# A minibinder on the helical face of a MazF-like toxin

The surface our binder covered was a mostly helical face of a bacterial MazF-like programmed cell death toxin, where aromatic and aliphatic side chains lay among charged ones. Structures were predicted and binding was judged from their interfaces, so everything here was computed rather than measured.

The target sequence: MNNLGEGWAFIDTNVWFYAFTGNDPEKHQRAVEVIKRYGKSIQVSTQVINELCLNLKKKADFLEKGIREIIRQFFRKYKVIKPDEETMLLASELRERYRLSFWDSLIVAAALEGEAKILVTEDMHPGLVVEKLKIINPFLP

The 65-residue starting binder: MKKKTKSEKEFDNFYEGYYEFFLNDDDDDDDDLSDEELLEKFKKFFPPKVFKENLEYIKERIKKR

Computed backbone of the complex, before any changes:
């Protein structure tokens, strides 16, 4: 059941990484549930795809042919936000206002540009609202 | 029932993600891949030696999808 109605869920890198690997079985199961729940309402950015690919290559020893397949599937299945100058300037403003880390601010800015209702991630303050974007940690009780 | 090896657990986790997120979509013709087509897609991800060593497990998992 998708409780967003017609809105978008931006899914951050760490959730995808738990979903593709099993280092933490409970987080793996939860990540898979979240991704299946939002289905075609999922957004990511090219930064998320790049970070995931780096992690899969380095930590799971994936071949480049597999990495290319992952890239193609993300662009085919999901809405992919492509950061540009406007994204970078927004991220800088957000860092000033919300005390976000450098890279987290870019993720948040991309999610805002994609008009996501929620950002699903492990790494930010759960329940934080940045503009109209609600940050949710799916791994908390 | 046999206890799964580390490699088998890692494959299961990846299979659940990759297949379920990208390939198993009710509205997408790609969901109807043959066993051989799906096996070829999984071959792309792993070093040839690792793939070959786990080939029978991978085939069995695909067959039971």
């Amino acid at each position: 059941m998708n409780n967003l109605g017609e809105g978008w869920a931006f899914i951050d890198t760490n959730v995808w990484f738990y979903a593709f690997t099993g280092n933490d079985p409970e987080k793996h199961q939860r990540a898979v549930e979240v991704i299946k729940r939002y289905g075609k309402s999922i957004q990511v950015s090219t930064q998320v795809i790049n970070e995931l690919c780096l992690n899969l290559k380095k930590k799971a020893d994936f071949l480049e042919k597999g990495i290319r397949e992952i890239i193609r599937q993300f662009f085919r299945k999901y809405k992919v936000i492509k950061p540009d100058e406007e994204t970078m300037l927004l991220a800088s403003e957000l860092r000033e206002r919300y005390r976000l880390s450098f890279w987290d601010s870019l993720i948040v800015a991309a999610a805002l540009e994609g008009e996501a209702k929620i950002l699903v991630t492990e790494d930010m303050h759960p329940g934080l609202v940045v503009e109209k974007l609600k940050i949710i940690n799916p791994f908390l009780p | 029932m046999k206890k799964k090896t580390k490699s088998e657990k890692e494959f299961d986790n990846f299979y659940e993600g990759y297949y379920e997120f990208f390939l198993n979509d009710d509205d997408d013709d790609d969901d109807d891949l043959s066993d051989e087509e799906l096996l070829e897609k999984f071959k792309k991800f792993f070093p040839p030696k690792v793939f070959k060593e786990n080939l029978e497990y991978i085939k069995e998992r695909i067959k039971k999808r």

The binder's first helix laid Phe14, Phe21 and Phe22 against the target, an acidic loop approached the target's Arg76 and Lys77, and the second helix contributed Lys44 and Phe45. A script chose the replacements, and each variant was built on and compared with the working design, the best so far.

## Tyr18→Phe + Phe22→Gln + Asp30→Asn + Phe46→Leu

This variant was expected to be a much weaker binder, and no reliable pose emerged. It removed the hydroxyl that Tyr18 offered the target's Glu69, the charge that Asp30 paired with target Arg76, and the Phe22 ring beside target Phe20 and Phe74. Any of these losses could have mattered.

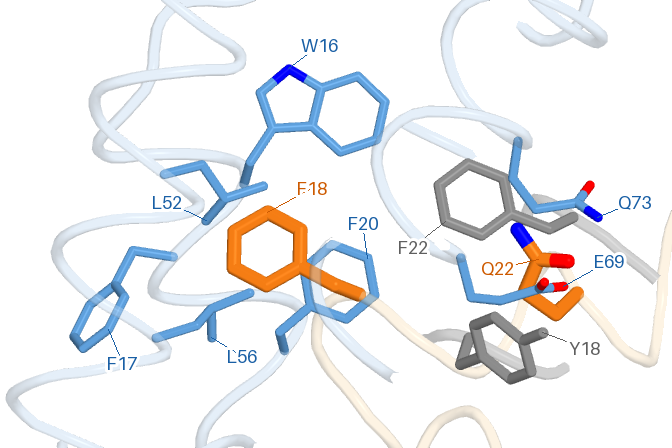
Phe22→Gln and Tyr18→Phe laid onto the earlier pose near target Phe20, Glu69 and Gln73, with old side chains gray, new ones orange and target residues blue. Throughout, dashed lines are the polar contacts of just the one model drawn; only those that persist from model to model count as bonds in the text.

## Tyr18→Lys + Asp28→Glu + Asp30→Tyr + Lys44→His

These replacements were computed to be unfavorable, leaving the placement uncertain. Tyr18 and Lys44 had engaged the target's Glu69, and both aspartates its Arg76, so two polar anchor points were disturbed at once.

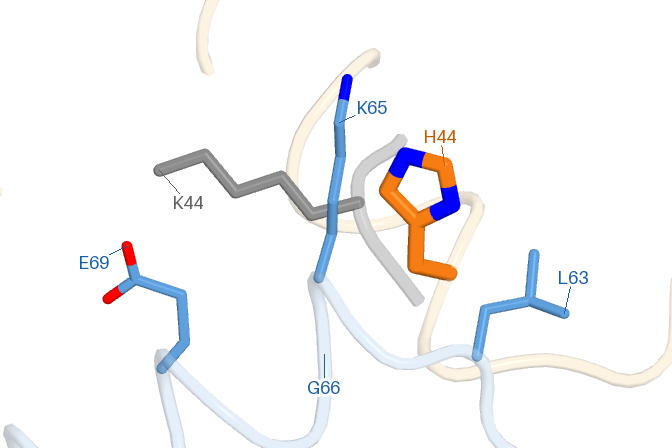
Lys44→His near target Lys65, Gly66 and Glu69.

## Phe14→Tyr + Glu36→Asp + Phe46→Leu

Predicted binding was essentially unchanged, and the working design stayed. Tyr14 kept the ring contacts with target Phe20 and Phe62, while the binder's positions 36 and 46 had little or no contact to lose.

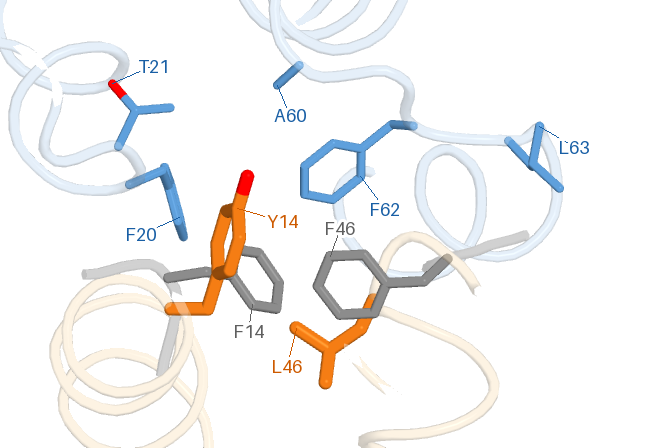
Phe14→Tyr and Phe46→Leu near target Phe20, Phe62 and Leu63.

## Tyr18→Arg + Asp27→Glu + Phe45→Gln + Pro47→Tyr

A much weaker binder was expected here, with no dependable pose. Phe45 had rested against the target's Phe62 and Ile70, greasy neighbors that probably suited a polar amide poorly, though the other replacements may have contributed.

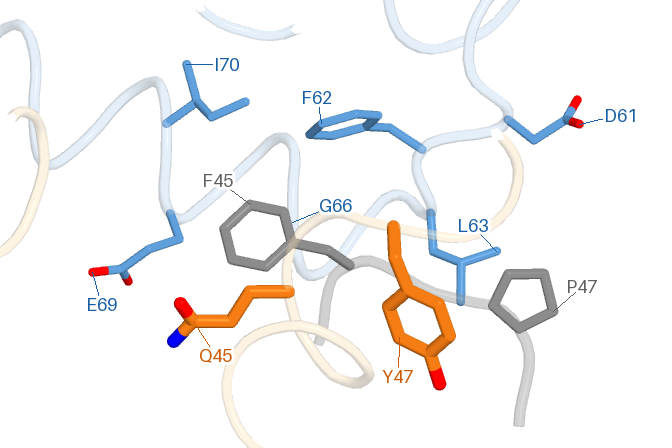
Phe45→Gln and Pro47→Tyr near target Asp61, Phe62 and Ile70.

## Asp26→Pro + Lys44→Asp

This pair was expected to make a much stronger binder and became the working design. Asp44 stayed against the target's Lys65 and kept the backbone hydrogen bond to its Gly66, but lost the salt bridge to its Glu69. An acid may have suited that neighboring lysine better. Pro26 made no steady contact, yet may have shaped the loop, whose Asp31 now paired with target Arg76 and Lys77.

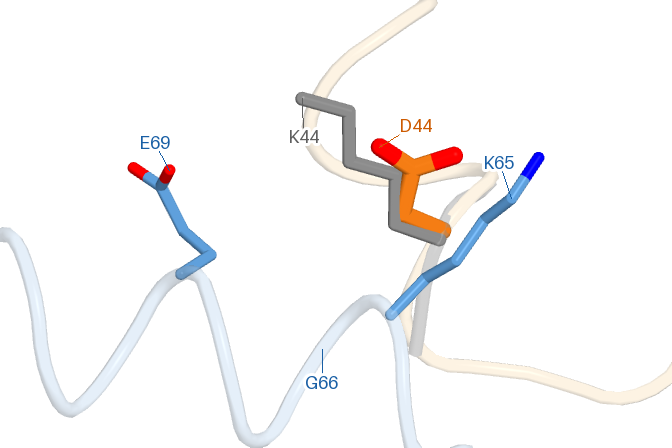
Lys44→Asp near target Lys65, Gly66 and Glu69.

## Asn13→Glu + Phe45→Tyr

The combination was computed to be strongly unfavorable and could not be placed with confidence. Asn13 had hydrogen-bonded to the target's His28, and Phe45 had lain against its Phe62 and Ile70. The new charge or the new hydroxyl may have been hard to accommodate.

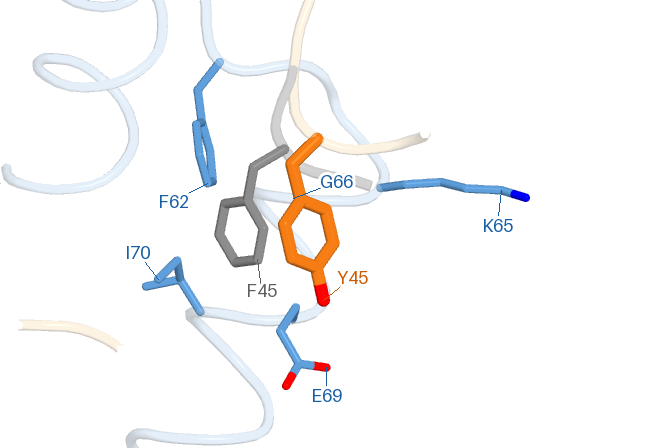
Phe45→Tyr near target Phe62, Gly66 and Ile70.

## Asn13→Leu + Phe14→Tyr + Asn24→Glu

Expected to be a stronger binder, this variant became the working design. Leu13 lay against the target's Gly22, Pro25 and His28, a plausible seat for a nonpolar chain. Tyr14 reached target Thr21 and Gly22 as well as Phe62, and Glu24 gained a salt bridge to target Lys77. The pose shifted, and the binder's Tyr18 left target Glu69. Since Tyr14 had appeared earlier without a gain, it could not be credited alone.

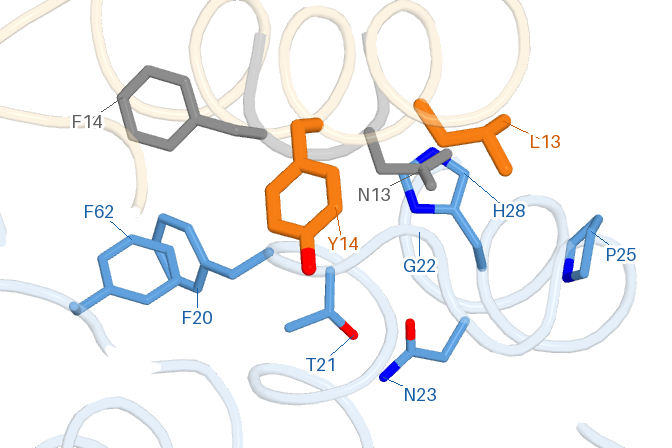
Asn13→Leu and Phe14→Tyr near target Gly22, Pro25, His28 and Phe62.

## Leu13→Met + Glu20→Leu + Phe21→Tyr + Glu24→Ala

This set was computed to be unfavorable. Leu20 added contact with the target's Ile35, but Met13 lost the backbone hydrogen bond to target His28, and Ala24 gave up the salt bridge. Tyr21 stayed among the target's aromatic rings while losing touch with its Ile70, perhaps because the hydroxyl fitted poorly.

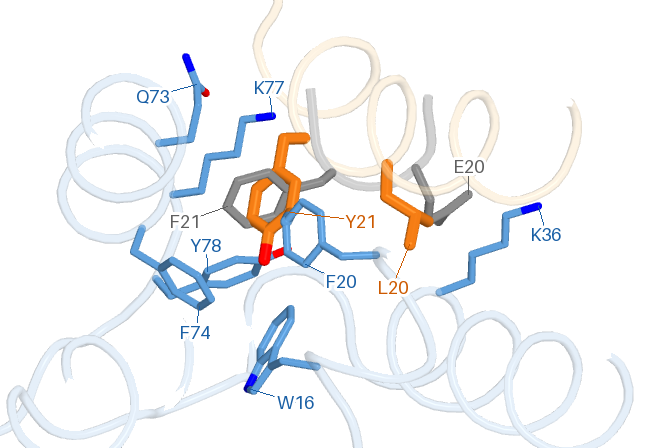
Phe21→Tyr and Glu20→Leu near target Trp16, Phe20, Lys36 and Tyr78.

## Tyr14→Phe + Phe22→Leu

The variant was expected to be a far weaker binder, without a trustworthy pose. Earlier designs had tolerated Phe14, so suspicion fell more on Leu22, which removed the ring lying against target Glu69, Ile70 and Gln73.

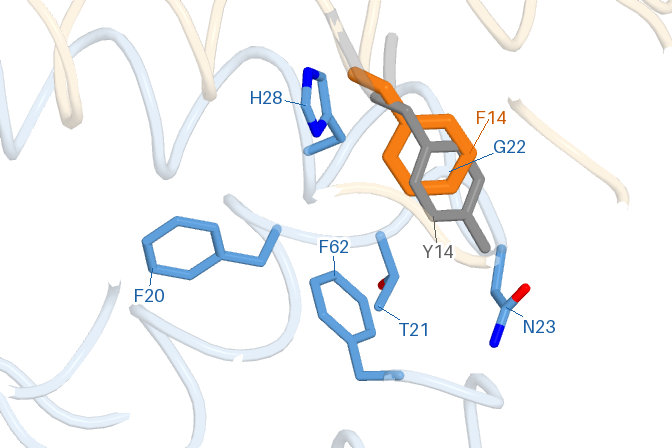
Tyr14→Phe near target Thr21, Gly22 and Phe62.

## Tyr14→Leu + Gly17→Phe + Phe22→Glu + Asp44→Glu

These replacements were computed to be strongly unfavorable. Phe17 found new contacts with the target's Ala19, Phe20, Val32 and Ile35, and Glu44 kept the old ones. However, Leu14 lost target Phe62, and Glu22 brought a negative charge close to target Glu69, probably causing repulsion.

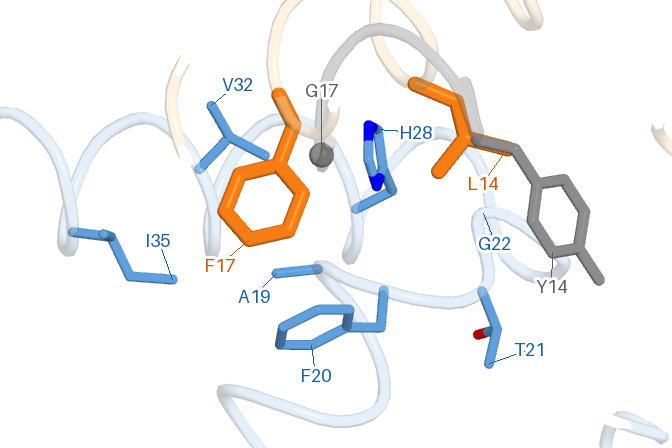
Tyr14→Leu and Gly17→Phe near target Phe20, Thr21, Val32 and Ile35.

## Leu13→Asn + Tyr14→His + Glu20→Val

Again a much weaker binder was expected, and the pose was unresolved. More polar side chains replaced those covering target Pro25 and Phe62, while valine, a poor helix former, replaced the long Glu20 beside target Val32 and Lys36.

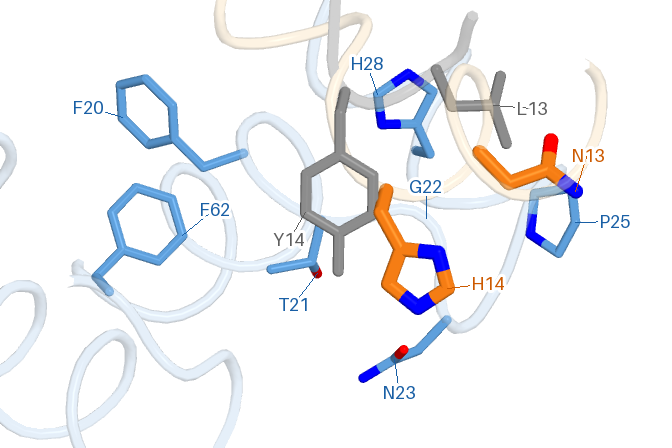
Tyr14→His and Leu13→Asn near target Pro25, His28 and Phe62.

## Glu20→Asp + Phe21→Tyr

The pair was computed to be highly unfavorable. The shorter Asp20 held no steady contact. Tyr21 left the pocket formed by the target's Trp16, Phe20, Phe74 and Tyr78 and lay against its Val32 and Lys36 instead, suggesting that a main anchor had been lost.

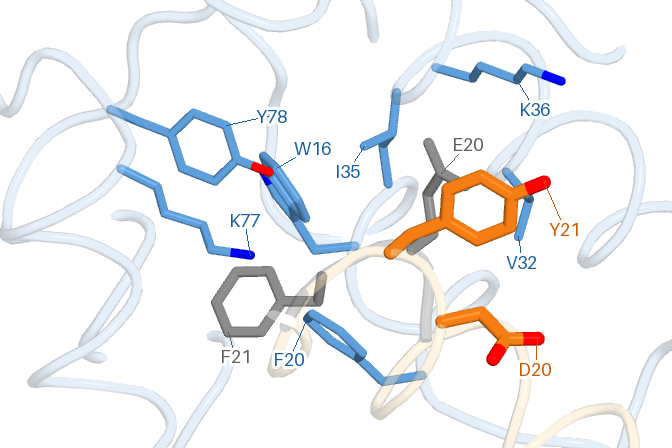
Phe21→Tyr and Glu20→Asp near target Trp16, Val32, Lys36 and Tyr78.

## Asp44→Glu + Pro47→Ser

This variant was expected to be a much weaker binder and had no convincing placement. Glu44 had preserved its contacts earlier, so the likelier cause was losing Pro47, whose rigid ring had met target Ala60, Asp61 and Phe62.

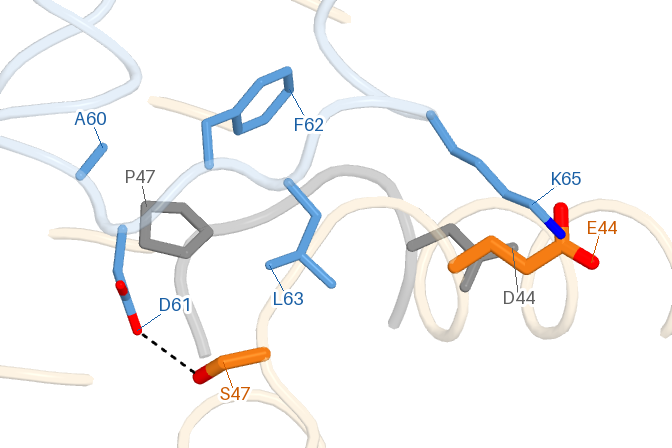
Asp44→Glu and Pro47→Ser near target Asp61, Phe62 and Lys65.

## Glu16→Asp + Glu20→Asp + Phe21→Thr

Shortening these side chains was computed to be strongly unfavorable, with no reliable pose. Glu16 had hydrogen-bonded to the target's His28, and both glutamates had touched its Val32. Aspartates probably fell short, and threonine could hardly fill the aromatic pocket.

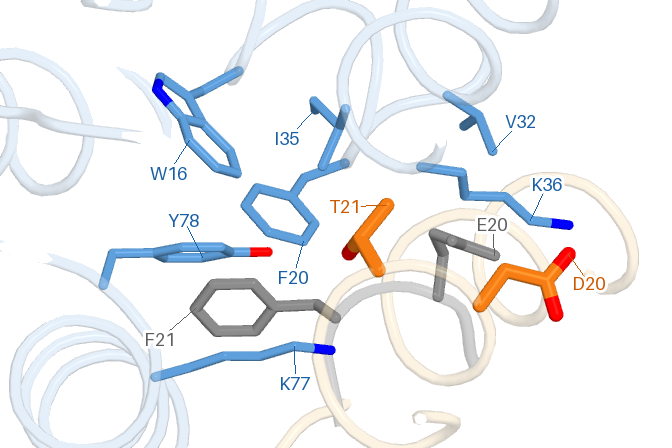
Phe21→Thr and Glu20→Asp near target Trp16, Phe20, Val32 and Tyr78.

## Tyr14→Ile + Phe22→Tyr + Phe45→Leu

A far weaker binder was expected, and its position remained uncertain. Both binder rings flanking the target's Phe62 became aliphatic, probably covering it less well, while Tyr22 added a hydroxyl at the position beside target Ile70.

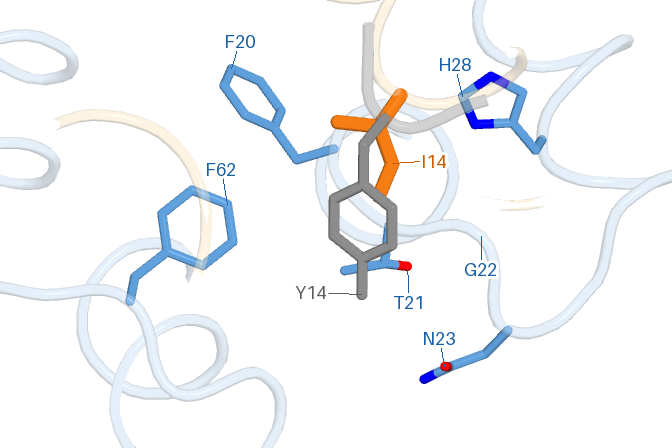
Tyr14→Ile near target Thr21, Gly22 and Phe62.

## Phe21→Tyr + Glu24→Val + Phe45→Met + Pro48→Lys

Computed to be strongly unfavorable, this variant also lacked a credible pose. It altered both phenylalanines touching the target's Phe20, removed the acid paired with its Lys77, and put a charge where Pro48 had met its Leu63. The effects could not be separated.

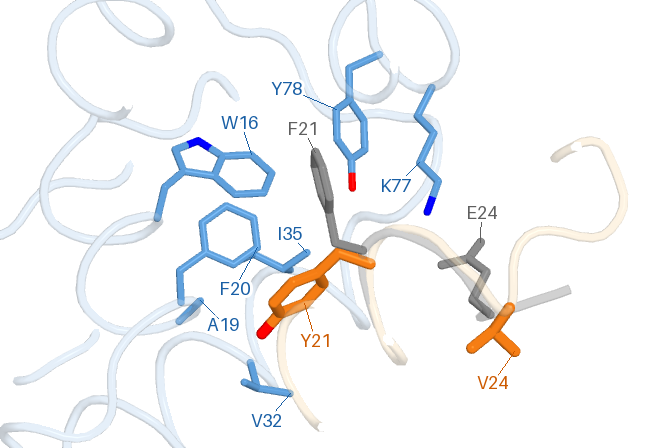
Phe21→Tyr and Glu24→Val near target Trp16, Phe20, Lys77 and Tyr78.

## Glu20→Met + Asp25→Gly + Asp28→Gly + Val50→Ile

This variant was expected to be a stronger binder and became the working design. Met20 kept the contacts with target Val32 and Lys36 and the backbone hydrogen bond to its Lys77, and added its Ile35. A flexible nonpolar chain plausibly suited that patch, although Leu20 had reached it too in an unfavorable variant. The other replacements made no steady contact but could have acted indirectly.

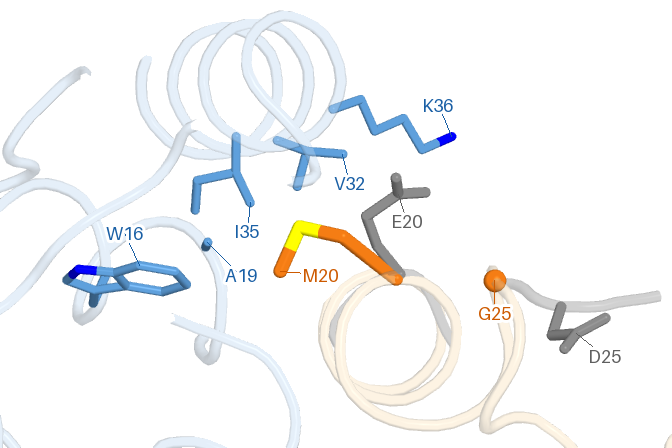
Glu20→Met and Asp25→Gly near target Val32, Ile35 and Lys36.

## What the predictions favored

That last variant was the overall best, with a confidently modelled interface, and was expected to be a much stronger binder than the start.

Its sequence: MKKKTKSEKEFDLYYEGYYMFFLEGPDGDDDDLSDEELLEKFKDFFPPKIFKENLEYIKERIKKR

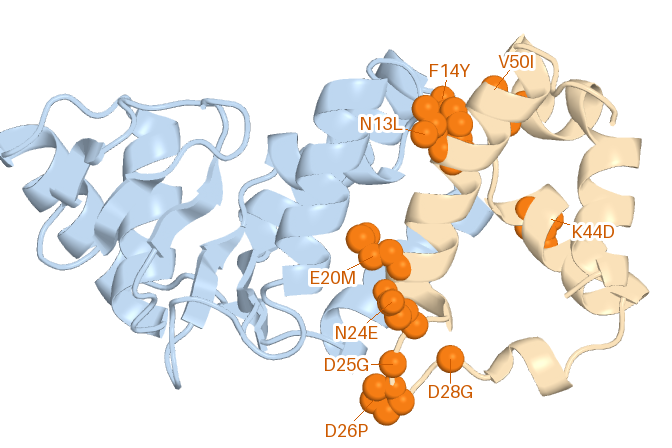
The final complex, with the target pale blue, the binder pale orange and side chains that differ from the start as orange spheres.

The predictions favored a core of aromatic binder residues: Phe21 in the target's pocket of Trp16, Phe20, Phe74 and Tyr78, Phe22 against its Ile70, and Tyr14 and Phe45 around its Phe62. Beside these, they favored nonpolar Leu13 at target Pro25 and His28, Met20 over target Val32 and Ile35, and prolines 47 and 48 along the target's Asp61–Leu63 loop.

At the rim, they favored binder acids: Glu16 for target His28, Asp44 beside target Lys65, and Glu24 near a target lysine, finally Lys36.

Because replacements always came in groups, individual preferences remained inferences. Still, the predictions argued against replacing the binder's Phe21, Phe22 or Phe45, even with tyrosine, and against losing the six-membered ring at 14, shortening the side chain at 20, or placing an acid at 22 beside the target's Glu69.